A protein surface that mixes charged side chains, nonpolar patches and exposed loop backbone asks several things of an antibody at once: to match the charges, to fit the patches, and to repay polar groups for the water they lose. Here that surface belongs to a CoA binding domain protein from Bacillota, and the binder is an antibody Fv. All structures and binding outcomes below are computed predictions, with no measurements behind them.

The target sequence is: MTIQQALDQKVWAVIGATDKTEKFGYKIYKCLKDHGYEVYPVNPNVAEVDGDKCYSSLSALPVVPAVVDFVVPESAGLAALDECKELGISTVWLQPGADKPSVVEKAHALNLHVIQDCVLVQLP

The starting Fv is: VH: QVQLVQSGAEVKKPGASVKVSCKAFGYGFERQIFHWVRQAPGQGLEWVGWIAPNPSVTKYAQKFQGRVTMTRDTSISTAYMELSRLRSDDTAVYYCARIDAPKRGEPTIVWGQGTMVTVSS VL: DIQMTQSPSSVSASVGDRVTIACRASQDISYELNWYQQRPGKAPQLLIYAASKLASGVPSRFSGSGSGTDFTLTINSLQPEDFATYYCQQGYSSSWTFGGGTKLEIK

Co-folded model of the target and the binder:
Amino acid sequence: MTIQQALDQKVWAVIGATDKTEKFGYKIYKCLKDHGYEVYPVNPNVAEVDGDKCYSSLSALPVVPAVVDFVVPESAGLAALDECKELGISTVWLQPGADKPSVVEKAHALNLHVIQDCVLVQLP
Amino acid sequence: QVQLVQSGAEVKKPGASVKVSCKAFGYGFERQIFHWVRQAPGQGLEWVGWIAPNPSVTKYAQKFQGRVTMTRDTSISTAYMELSRLRSDDTAVYYCARIDAPKRGEPTIVWGQGTMVTVSS
Amino acid sequence: DIQMTQSPSSVSASVGDRVTIACRASQDISYELNWYQQRPGKAPQLLIYAASKLASGVPSRFSGSGSGTDFTLTINSLQPEDFATYYCQQGYSSSWTFGGGTKLEIK
């Protein structure tokens, strides 16, 4: 799956979305939302992001997203990959800093489509 | 608004199977996860499992593994739960439910009206 | 599995009373705690989501609080229609679990 094929998908989740407007998790979430994506924020420590209900995990989501954007440390990323597989999510988008070699290697081992790029660069 | 309408009450003998339907009215069926929850007479709520769309991915509570099968038919917006090798302690009202979250910041949960399944000799 | 321990199992109270119902999770579930009201013969209805957020159309006499493992539902100034059974439910895991329920009866 190419970067453009992923960007053509309507339903996204952002793992590591946050209500702190200075952090990349907020900026990534807001960027996708402002570009018209159906995006769900995921963070176990946050109740809302930009006025939207924030879900504690992918397993808590009401829908199955087509693309999951990762903005989390290595350990949270590794755990979230297992959730992606369990839920039938096939495409993961690893932001800079969330793309540690262990995370990338596990995603490939699970036969997930892996994109290593920044949404903020791709969606001006 | 989304509405879930379930099939009617069923009486079964031990060892039989039952298949309960849950027809969705409104939008979103093709993307939504459907949960099934049961309630034995005078008892609390017990989760049975869920089915996700495309591909059909399911997860069942451990006590139902091997006896429950959940399916869906998008062409008629209907989800199904089939429970086999019935026993008297499977007597319960069976509910389908889904989270409806099309609006920012206001999720809701839509429940079917319930289907009474009675298992008796 | 995440176990939900709900207490008390029943409460006898009068119209106008304040009632508090507790729910404890076996592990940290963040804010993913829902409260339901169930009237006899009816499906459960959502009262509170995300631990403290009122569902649409729910009267302000209902309130929820807590995060992590300990959660509370409070009903201020009970009304006749509030005599029902109440359940907590964790949505942190896709494998939902419910508390044992609290039956609220008129005294």
């Amino acid at each position: 799956m190419t970067i453009q094929q992923a960007l053509d998908q309507k339903v996204w989740a952002v793992i590591g979305a946050t209500d702190k407007t200075e952090k990349f998790g907020y900026k990534i979430y807001k960027c996708l939302k402002d570009h018209g994506y159906e995006v769900y924020p995921v963070n176990p420590n946050v109740a809302e992001v930009d006025g939207d209900k924030c879900y504690s995990s992918l397993s808590a989501l009401p829908v199955v997203p087509a693309v999951v954007d990762f903005v989390v440390p290595e350990s949270a990323g590794l755990a979230a990959l297992d959730e992606c597989k369990e839920l039938g999510i096939s495409t993961v988008w690893l932001q800079p800093g969330a793309d540690k070699p262990s995370v990338v290697e596990k995603a490939h081992a699970l036969n997930l489509h892996v994109i290593q790029d920044c949404v903020l660069v791709q969606l001006p | 608004q989304v509405q879930l309408v379930q099939s009617g009450a069923e009486v079964k003998k031990p060892g039989a199977s039952v298949k309960v339907s849950c027809k969705a009215f409104g939008y979103g069926f093709e993307r939504q996860i459907f949960h099934w929850v049961r309630q034995a007479p005078g008892q609390g709520l017990e989760w049975v499992g869920w089915i996700a769309p495309n591909p059909s991915v399911t997860k069942y509570a451990q006590k139902f593994q091997g006896r429950v099968t959940m399916t869906r038919d998008t062409s008629i917006s209907t989800a199904y739960m089939e429970l086999s090798r019935l026993r008297s302690d499977d007597t319960a009202v069976y509910y389908c439910a889904r989270i409806d979250a099309p609006k920012r910041g206001e999720p809701t949960i839509v429940w079917g009206q319930g289907t009474m399944v009675t298992v008796s000799s | 599995d995440i176990q939900m321990t709900q207490s008390p199992s029943s409460v006898s109270a009068s119209v106008g009373d304040r009632v508090t119902i507790a729910c404890r999770a076996s592990q940290d579930i963040s804010y993913e705690l829902n409260w339901y009201q169930q009237r006899p013969g009816k499906a459960p209805q959502l009262l509170i989501y995300a631990a403290s957020k009122l569902a649409s159309g729910v009267p302000s006499r209902f309130s929820g609080s807590g995060s992590g493992t300990d959660f509370t539902l409070t009903i201020n100034s009970l009304q006749p229609e509030d005599f029902a059974t109440y359940y907590c439910q964790q949505g942190y895991s896709s494998s939902w679990t419910f508390g044992g329920g609290t039956k609220l009866e008129i005294k």

Numbering runs sequentially along each chain rather than by an antibody scheme. Binder residues carry VH or VL, and the others belong to the target. Each mutant is built on the running best and replaces it only by outranking it.

With VH K59N introduced in CDR-H2, predicted affinity falls. VH Lys59 forms a salt bridge with Glu86, which a short, neutral asparagine cannot reproduce. That loss is a plausible cause, though the mutant cannot be reliably placed on the target.

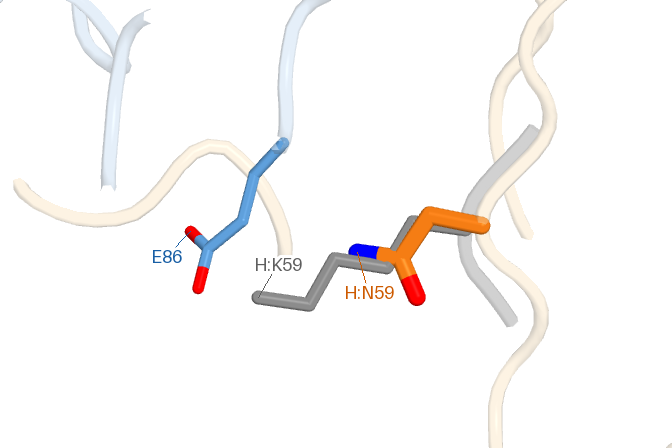
VH K59N is shown near Glu86, with the old side chain gray, the new one orange and target residues blue. The close-ups each come from a single predicted structure, whose polar contacts are dashed; a bond that most other predictions lack is treated as absent in the text.

When introduced into CDR-H3, VH R104P has essentially no effect on predicted binding. VH Arg104 sits near the like-charged Lys33, whereas proline rests against Tyr40, and VL Tyr31 gains contact with Ala47. These attractive-looking changes bring no clear benefit, so the start remains the running best.

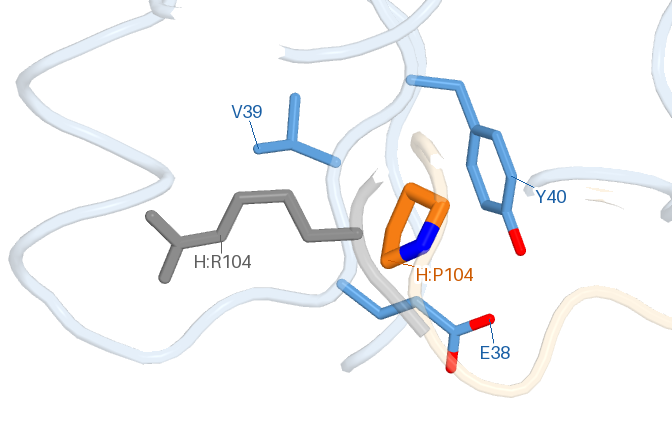
VH R104P is shown near Glu38, Val39 and Tyr40, with the old binder laid onto the new pose.

Introduced together, VH R104P and VL Y31F are a large predicted improvement and give the new running best. The repulsion with Lys33 disappears, and VH Lys103 now engages Tyr40 and the Val39 backbone, while VL Ser94 loses its packing on Ser59. In CDR-L1, VL Phe31 only brushes Pro44, Asn45 and Ser56. Since proline alone is neutral, removing the tyrosine hydroxyl appears decisive, at least in this pairing.

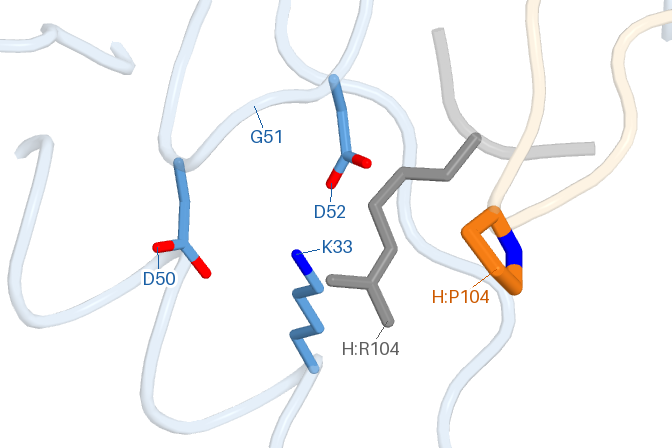
VH R104P is shown near Lys33, Asp50, Gly51 and Asp52.

After VH I99D and VL F31L, the binder likely binds far more loosely, and its pose is uncertain. VH Ile99 in CDR-H3 lies against Pro62, where a carboxylate may be costly to bury. Leucine also removes an aromatic ring, so either substitution could be responsible.

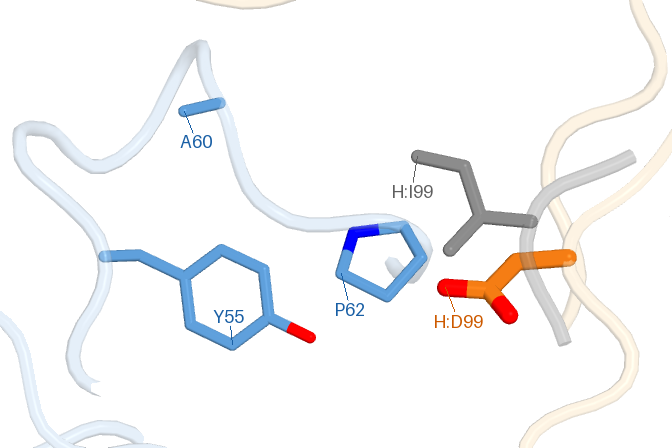
VH I99D is shown near Tyr55, Ala60 and Pro62.

With VH R31G and VL F31L introduced, computed affinity drops sharply, leaving no dependable structure. VH Arg31 in CDR-H1 lies near Lys10 but packs and forms a salt bridge with Glu38. Glycine has no side chain to do either, although leucine may share the blame.

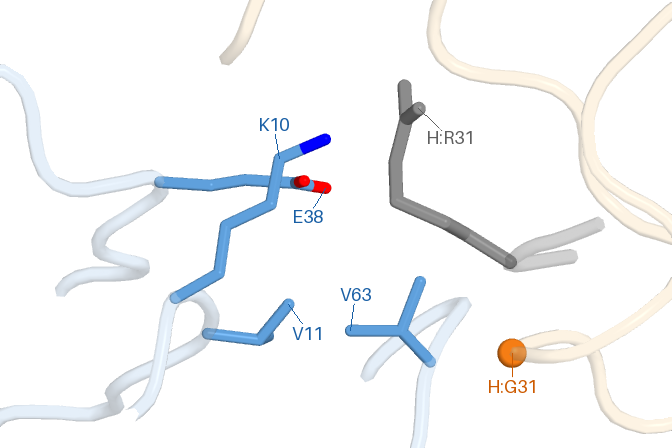
VH R31G is shown near Lys10, Val11, Glu38 and Val63.

When introduced into CDR-L1, VL S30A improves predicted binding and is carried forward. The serine hydrogen-bonds to Ser56 and the Pro44 backbone, while alanine simply packs against Pro44. Elsewhere, VH Arg31 loses its packing on Glu38 but keeps the salt bridge. The serine's bonds may not have repaid the cost of shedding water.

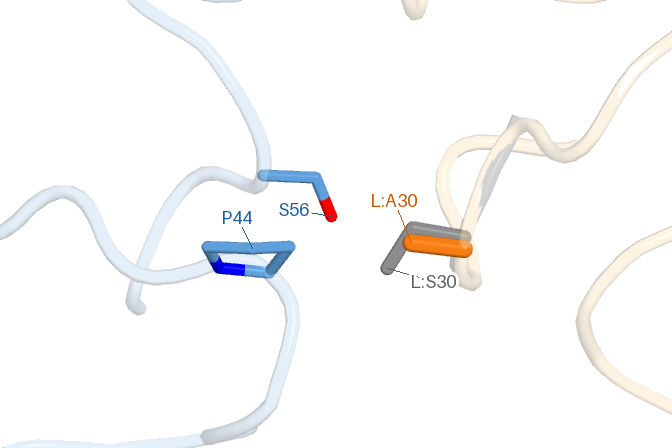
VL S30A is shown near Pro44 and Ser56.

Introduced together, VH R31E and VL K53R are a major predicted setback. VL Arg53 preserves the CDR-L2 salt bridge to Glu48, but VH Glu31 now faces Glu38 with the same charge. Contacts also shift in CDR-H3, yet turning attraction into repulsion is the likeliest cause.

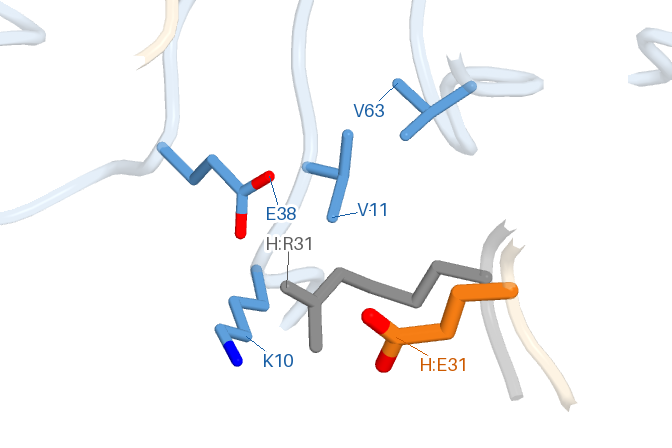
VH R31E is shown near Lys10, Val11, Glu38 and Val63.

After VH P55R and VL E32R, the binder likely binds much more weakly, with no trustworthy pose. VH Pro55 in CDR-H2 merely grazes Gly88, whereas VL Glu32 in CDR-L1 pairs with the target's Lys53 and hydrogen-bonds to both the side chain and backbone of Ser56. Reversing that charge is the stronger suspect.

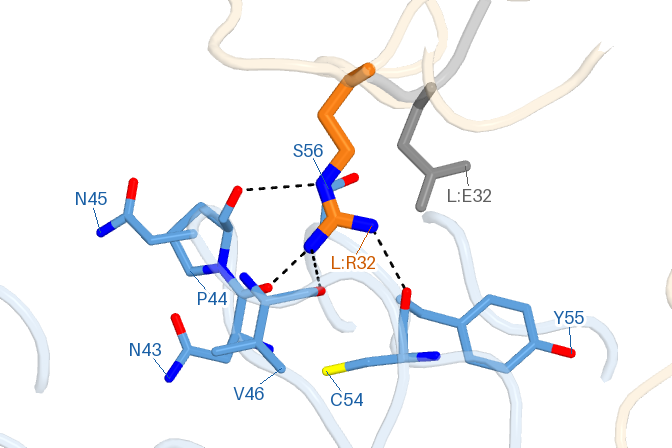
VL E32R is shown near Asn43 to Val46 and Cys54 to Ser56.

With VL G91F and VL S94Y introduced in CDR-L3, predicted affinity falls steeply. VL Gly91 skims Ser59 and Ala60, and VL Ser94 skims Ser59, Glu86 and Leu87. There may be no room for two rings, though the modelled complex is too uncertain to confirm this.

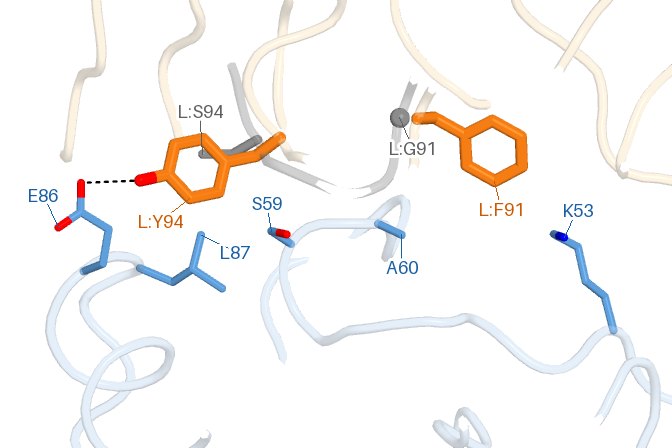
VL G91F and S94Y are shown near target Lys53, Ser59, Ala60, Glu86 and Leu87.

When introduced together, VL F31H and VL Y92Q leave predicted binding about the same and are not kept. Histidine gives up the packing that VL Phe31 now makes on Val46 and Ala47. In CDR-L3, glutamine trades the tyrosine's packing for a hydrogen bond to Ser56 and retains the backbone bond to Ser57. The effects may be small or may cancel.

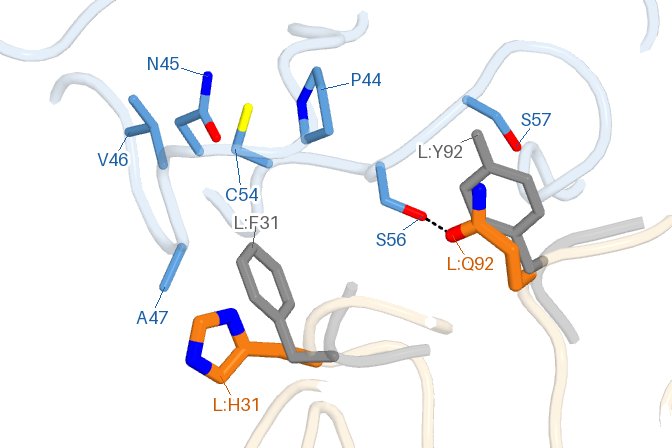
VL F31H and Y92Q are shown near Pro44 to Ala47, Cys54, Ser56 and Ser57.

Introduced together, VL G91Q and VL Y92N are a large setback for modelled binding. Glutamine makes only glancing contacts, and asparagine bonds to Ser56 but loses the tyrosine's packing and its bond to Ser57. Packing of VH Ala101 on Pro62 and VL Glu32 on Ala60 also goes. Both mutants replacing VL Gly91 fare badly, suggesting that its small size or flexibility matters.

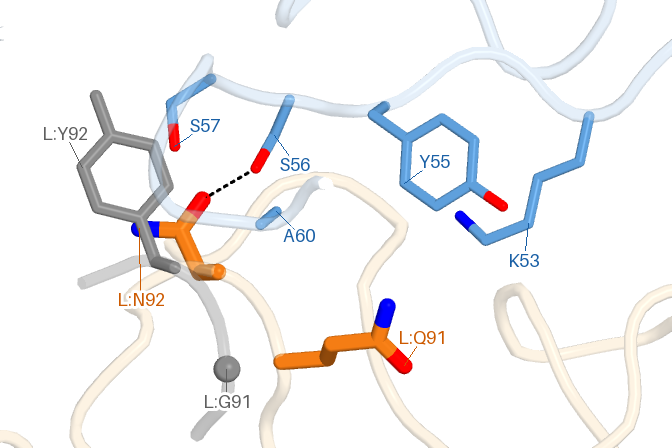
VL G91Q and Y92N are shown near target Lys53, Tyr55, Ser56, Ser57 and Ala60.

After VH A101S and VL F31Y, the binder likely binds far more loosely. The CDR-H3 serine still meets Pro62, but tyrosine keeps Ala47 without Val46, and VH Pro104 replaces VH Lys103 against Tyr40, with loss of the Val39 bond. Each substitution adds a hydroxyl beside nonpolar surface, and either could be costly.

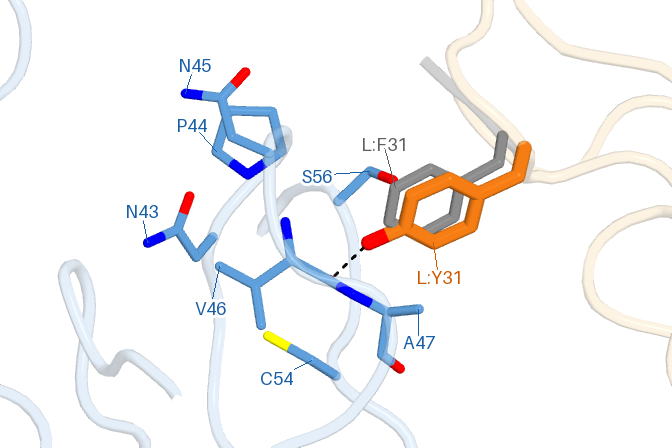
VL F31Y is shown near Asn43 to Ala47, Cys54 and Ser56.

With VH V57W introduced in CDR-H2, predicted affinity falls. Valine lightly touches Glu86, Leu87 and Gly88, while tryptophan packs against Leu87 and hydrogen-bonds to the Glu86 backbone. These added contacts do not explain the decline.

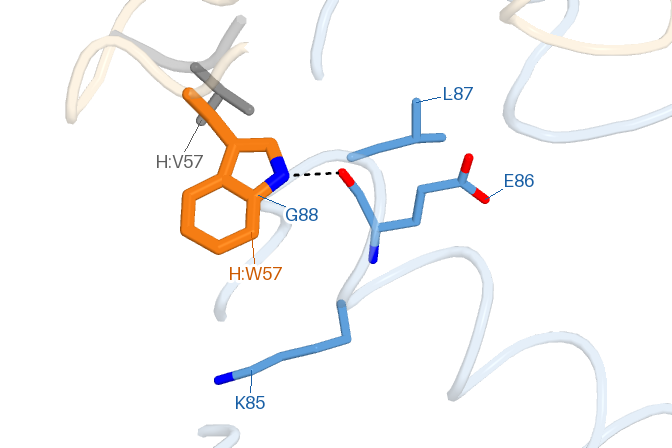
VH V57W is shown near Lys85, Glu86, Leu87 and Gly88.

When introduced together, VH I99K and VL F31W improve predicted binding, giving the new running best. Lysine keeps the packing on Pro62, as its long hydrocarbon stem allows, and adds a hydrogen bond to the Leu61 backbone. The broad indole spreads across Pro44 to Ala47, Cys54 and Ser56, and bonds to the Cys54 backbone. VH Pro53 and VH Val57 gain contact with Val64 and Gly88 respectively, while VH Lys103 releases Val39 and yields Tyr40 to VH Pro104. Both new residues combine nonpolar surface with a hydrogen-bond donor, and either may drive the gain.

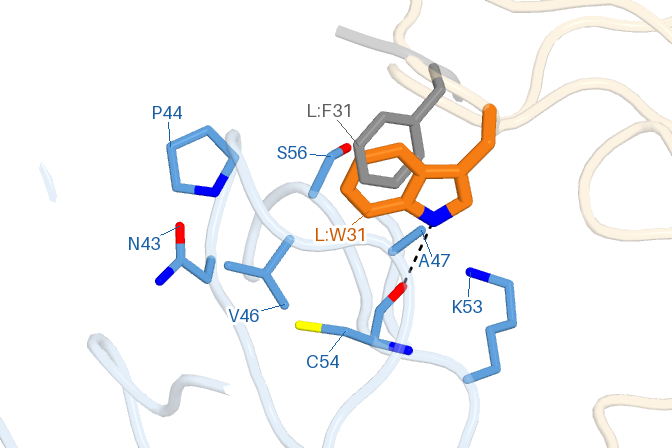
VL F31W is shown near target Asn43, Pro44, Val46, Ala47, Lys53, Cys54 and Ser56.

Introduced alone, VH R31N is a severe predicted setback. The salt bridge with Glu38 gives way to a hydrogen bond between the asparagine's backbone and that of Val64. This mutant isolates the position and supports the inference that the charge pair matters.

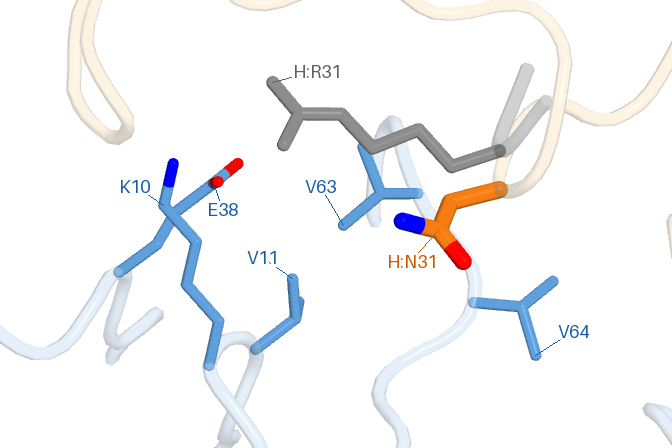
VH R31N is shown near Lys10, Val11, Glu38, Val63 and Val64.

After VH R31E and VH I33V, the binder likely binds much more loosely and cannot be positioned with confidence. Glutamate again removes the partner of Glu38, and valine shortens a CDR-H1 side chain resting on Val64. The charge reversal is probably sufficient, but the valine's share is unknown.

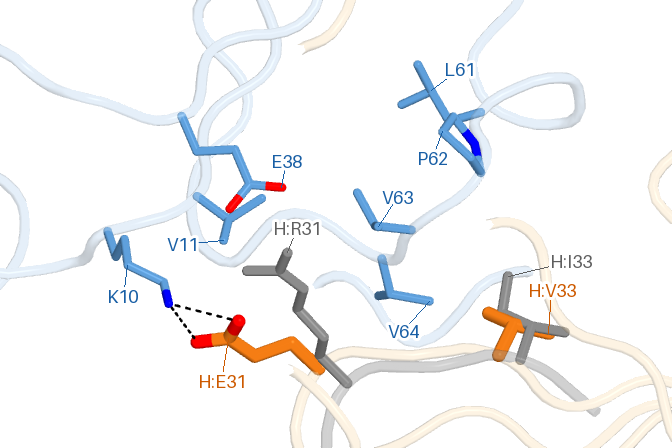
VH R31E and I33V are shown near Lys10, Val11, Glu38 and Leu61 to Val64.

With VL W31Y introduced, computed affinity falls. The indole's broad packing and its bond to Cys54 shrink to faint contact with Ala47 and Ser56, and a new bond from VH Lys99 to the Ser59 backbone does not compensate. Tryptophan appears to fit these loops better than tyrosine.

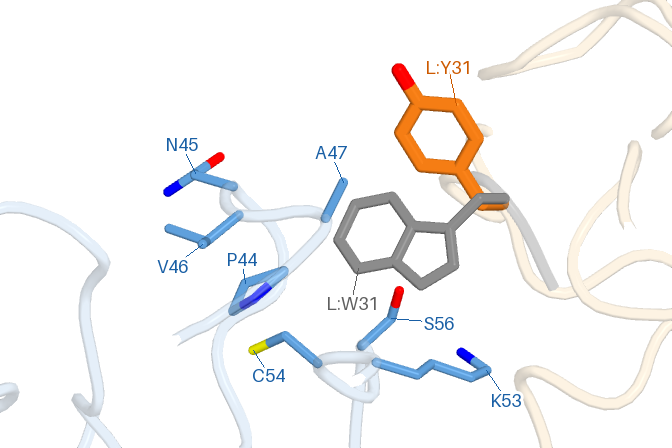
VL W31Y is shown near target Pro44 to Ala47, Lys53, Cys54 and Ser56.

The best design overall carries VH I99K, VH R104P, VL S30A and VL Y31W relative to the start. It is predicted to bind far better, with a confidently modelled interface.

Its sequence is: VH: QVQLVQSGAEVKKPGASVKVSCKAFGYGFERQIFHWVRQAPGQGLEWVGWIAPNPSVTKYAQKFQGRVTMTRDTSISTAYMELSRLRSDDTAVYYCARKDAPKPGEPTIVWGQGTMVTVSS VL: DIQMTQSPSSVSASVGDRVTIACRASQDIAWELNWYQQRPGKAPQLLIYAASKLASGVPSRFSGSGSGTDFTLTINSLQPEDFATYYCQQGYSSSWTFGGGTKLEIK

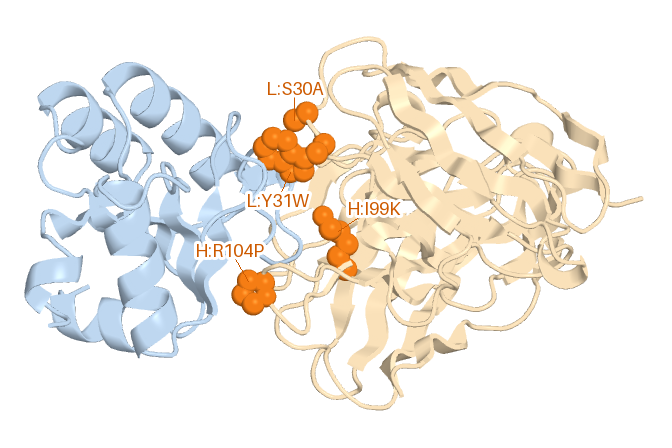
The final complex shows the target in pale blue and the binder in pale orange, with side chains that differ from the start as orange spheres.

The predictions favor a binder that matches this target's charges. The clearest case is arginine at VH 31 opposite Glu38, accompanied by glutamate at VL 32 for target Lys53 and Ser56, and a basic residue at VL 53 for Glu48. Lysine is preferred to asparagine at VH 59, although its bridge to Glu86 is absent from the final model.

They also favor packing combined with bonds to exposed backbone: tryptophan at VL 31 between the Pro44 and Cys54 loops, together with lysine at VH 99 beside Leu61 and Pro62. Alanine suits VL 30, and the best model has nonpolar or aromatic contacts from VH Ile33 to Val64, VH Trp50 to Leu87, VH Ala101 and VH Pro107 to Pro62, VH Pro104 to Tyr40, and VL Tyr92 to Ser56.

They disfavor losing the positive charge at VH 31, tyrosine at VL 31 and tryptophan at VH 57. On evidence from paired substitutions only, they also argue against an acid at VH 99, a positive charge at VL 32 and bulk at VL 91.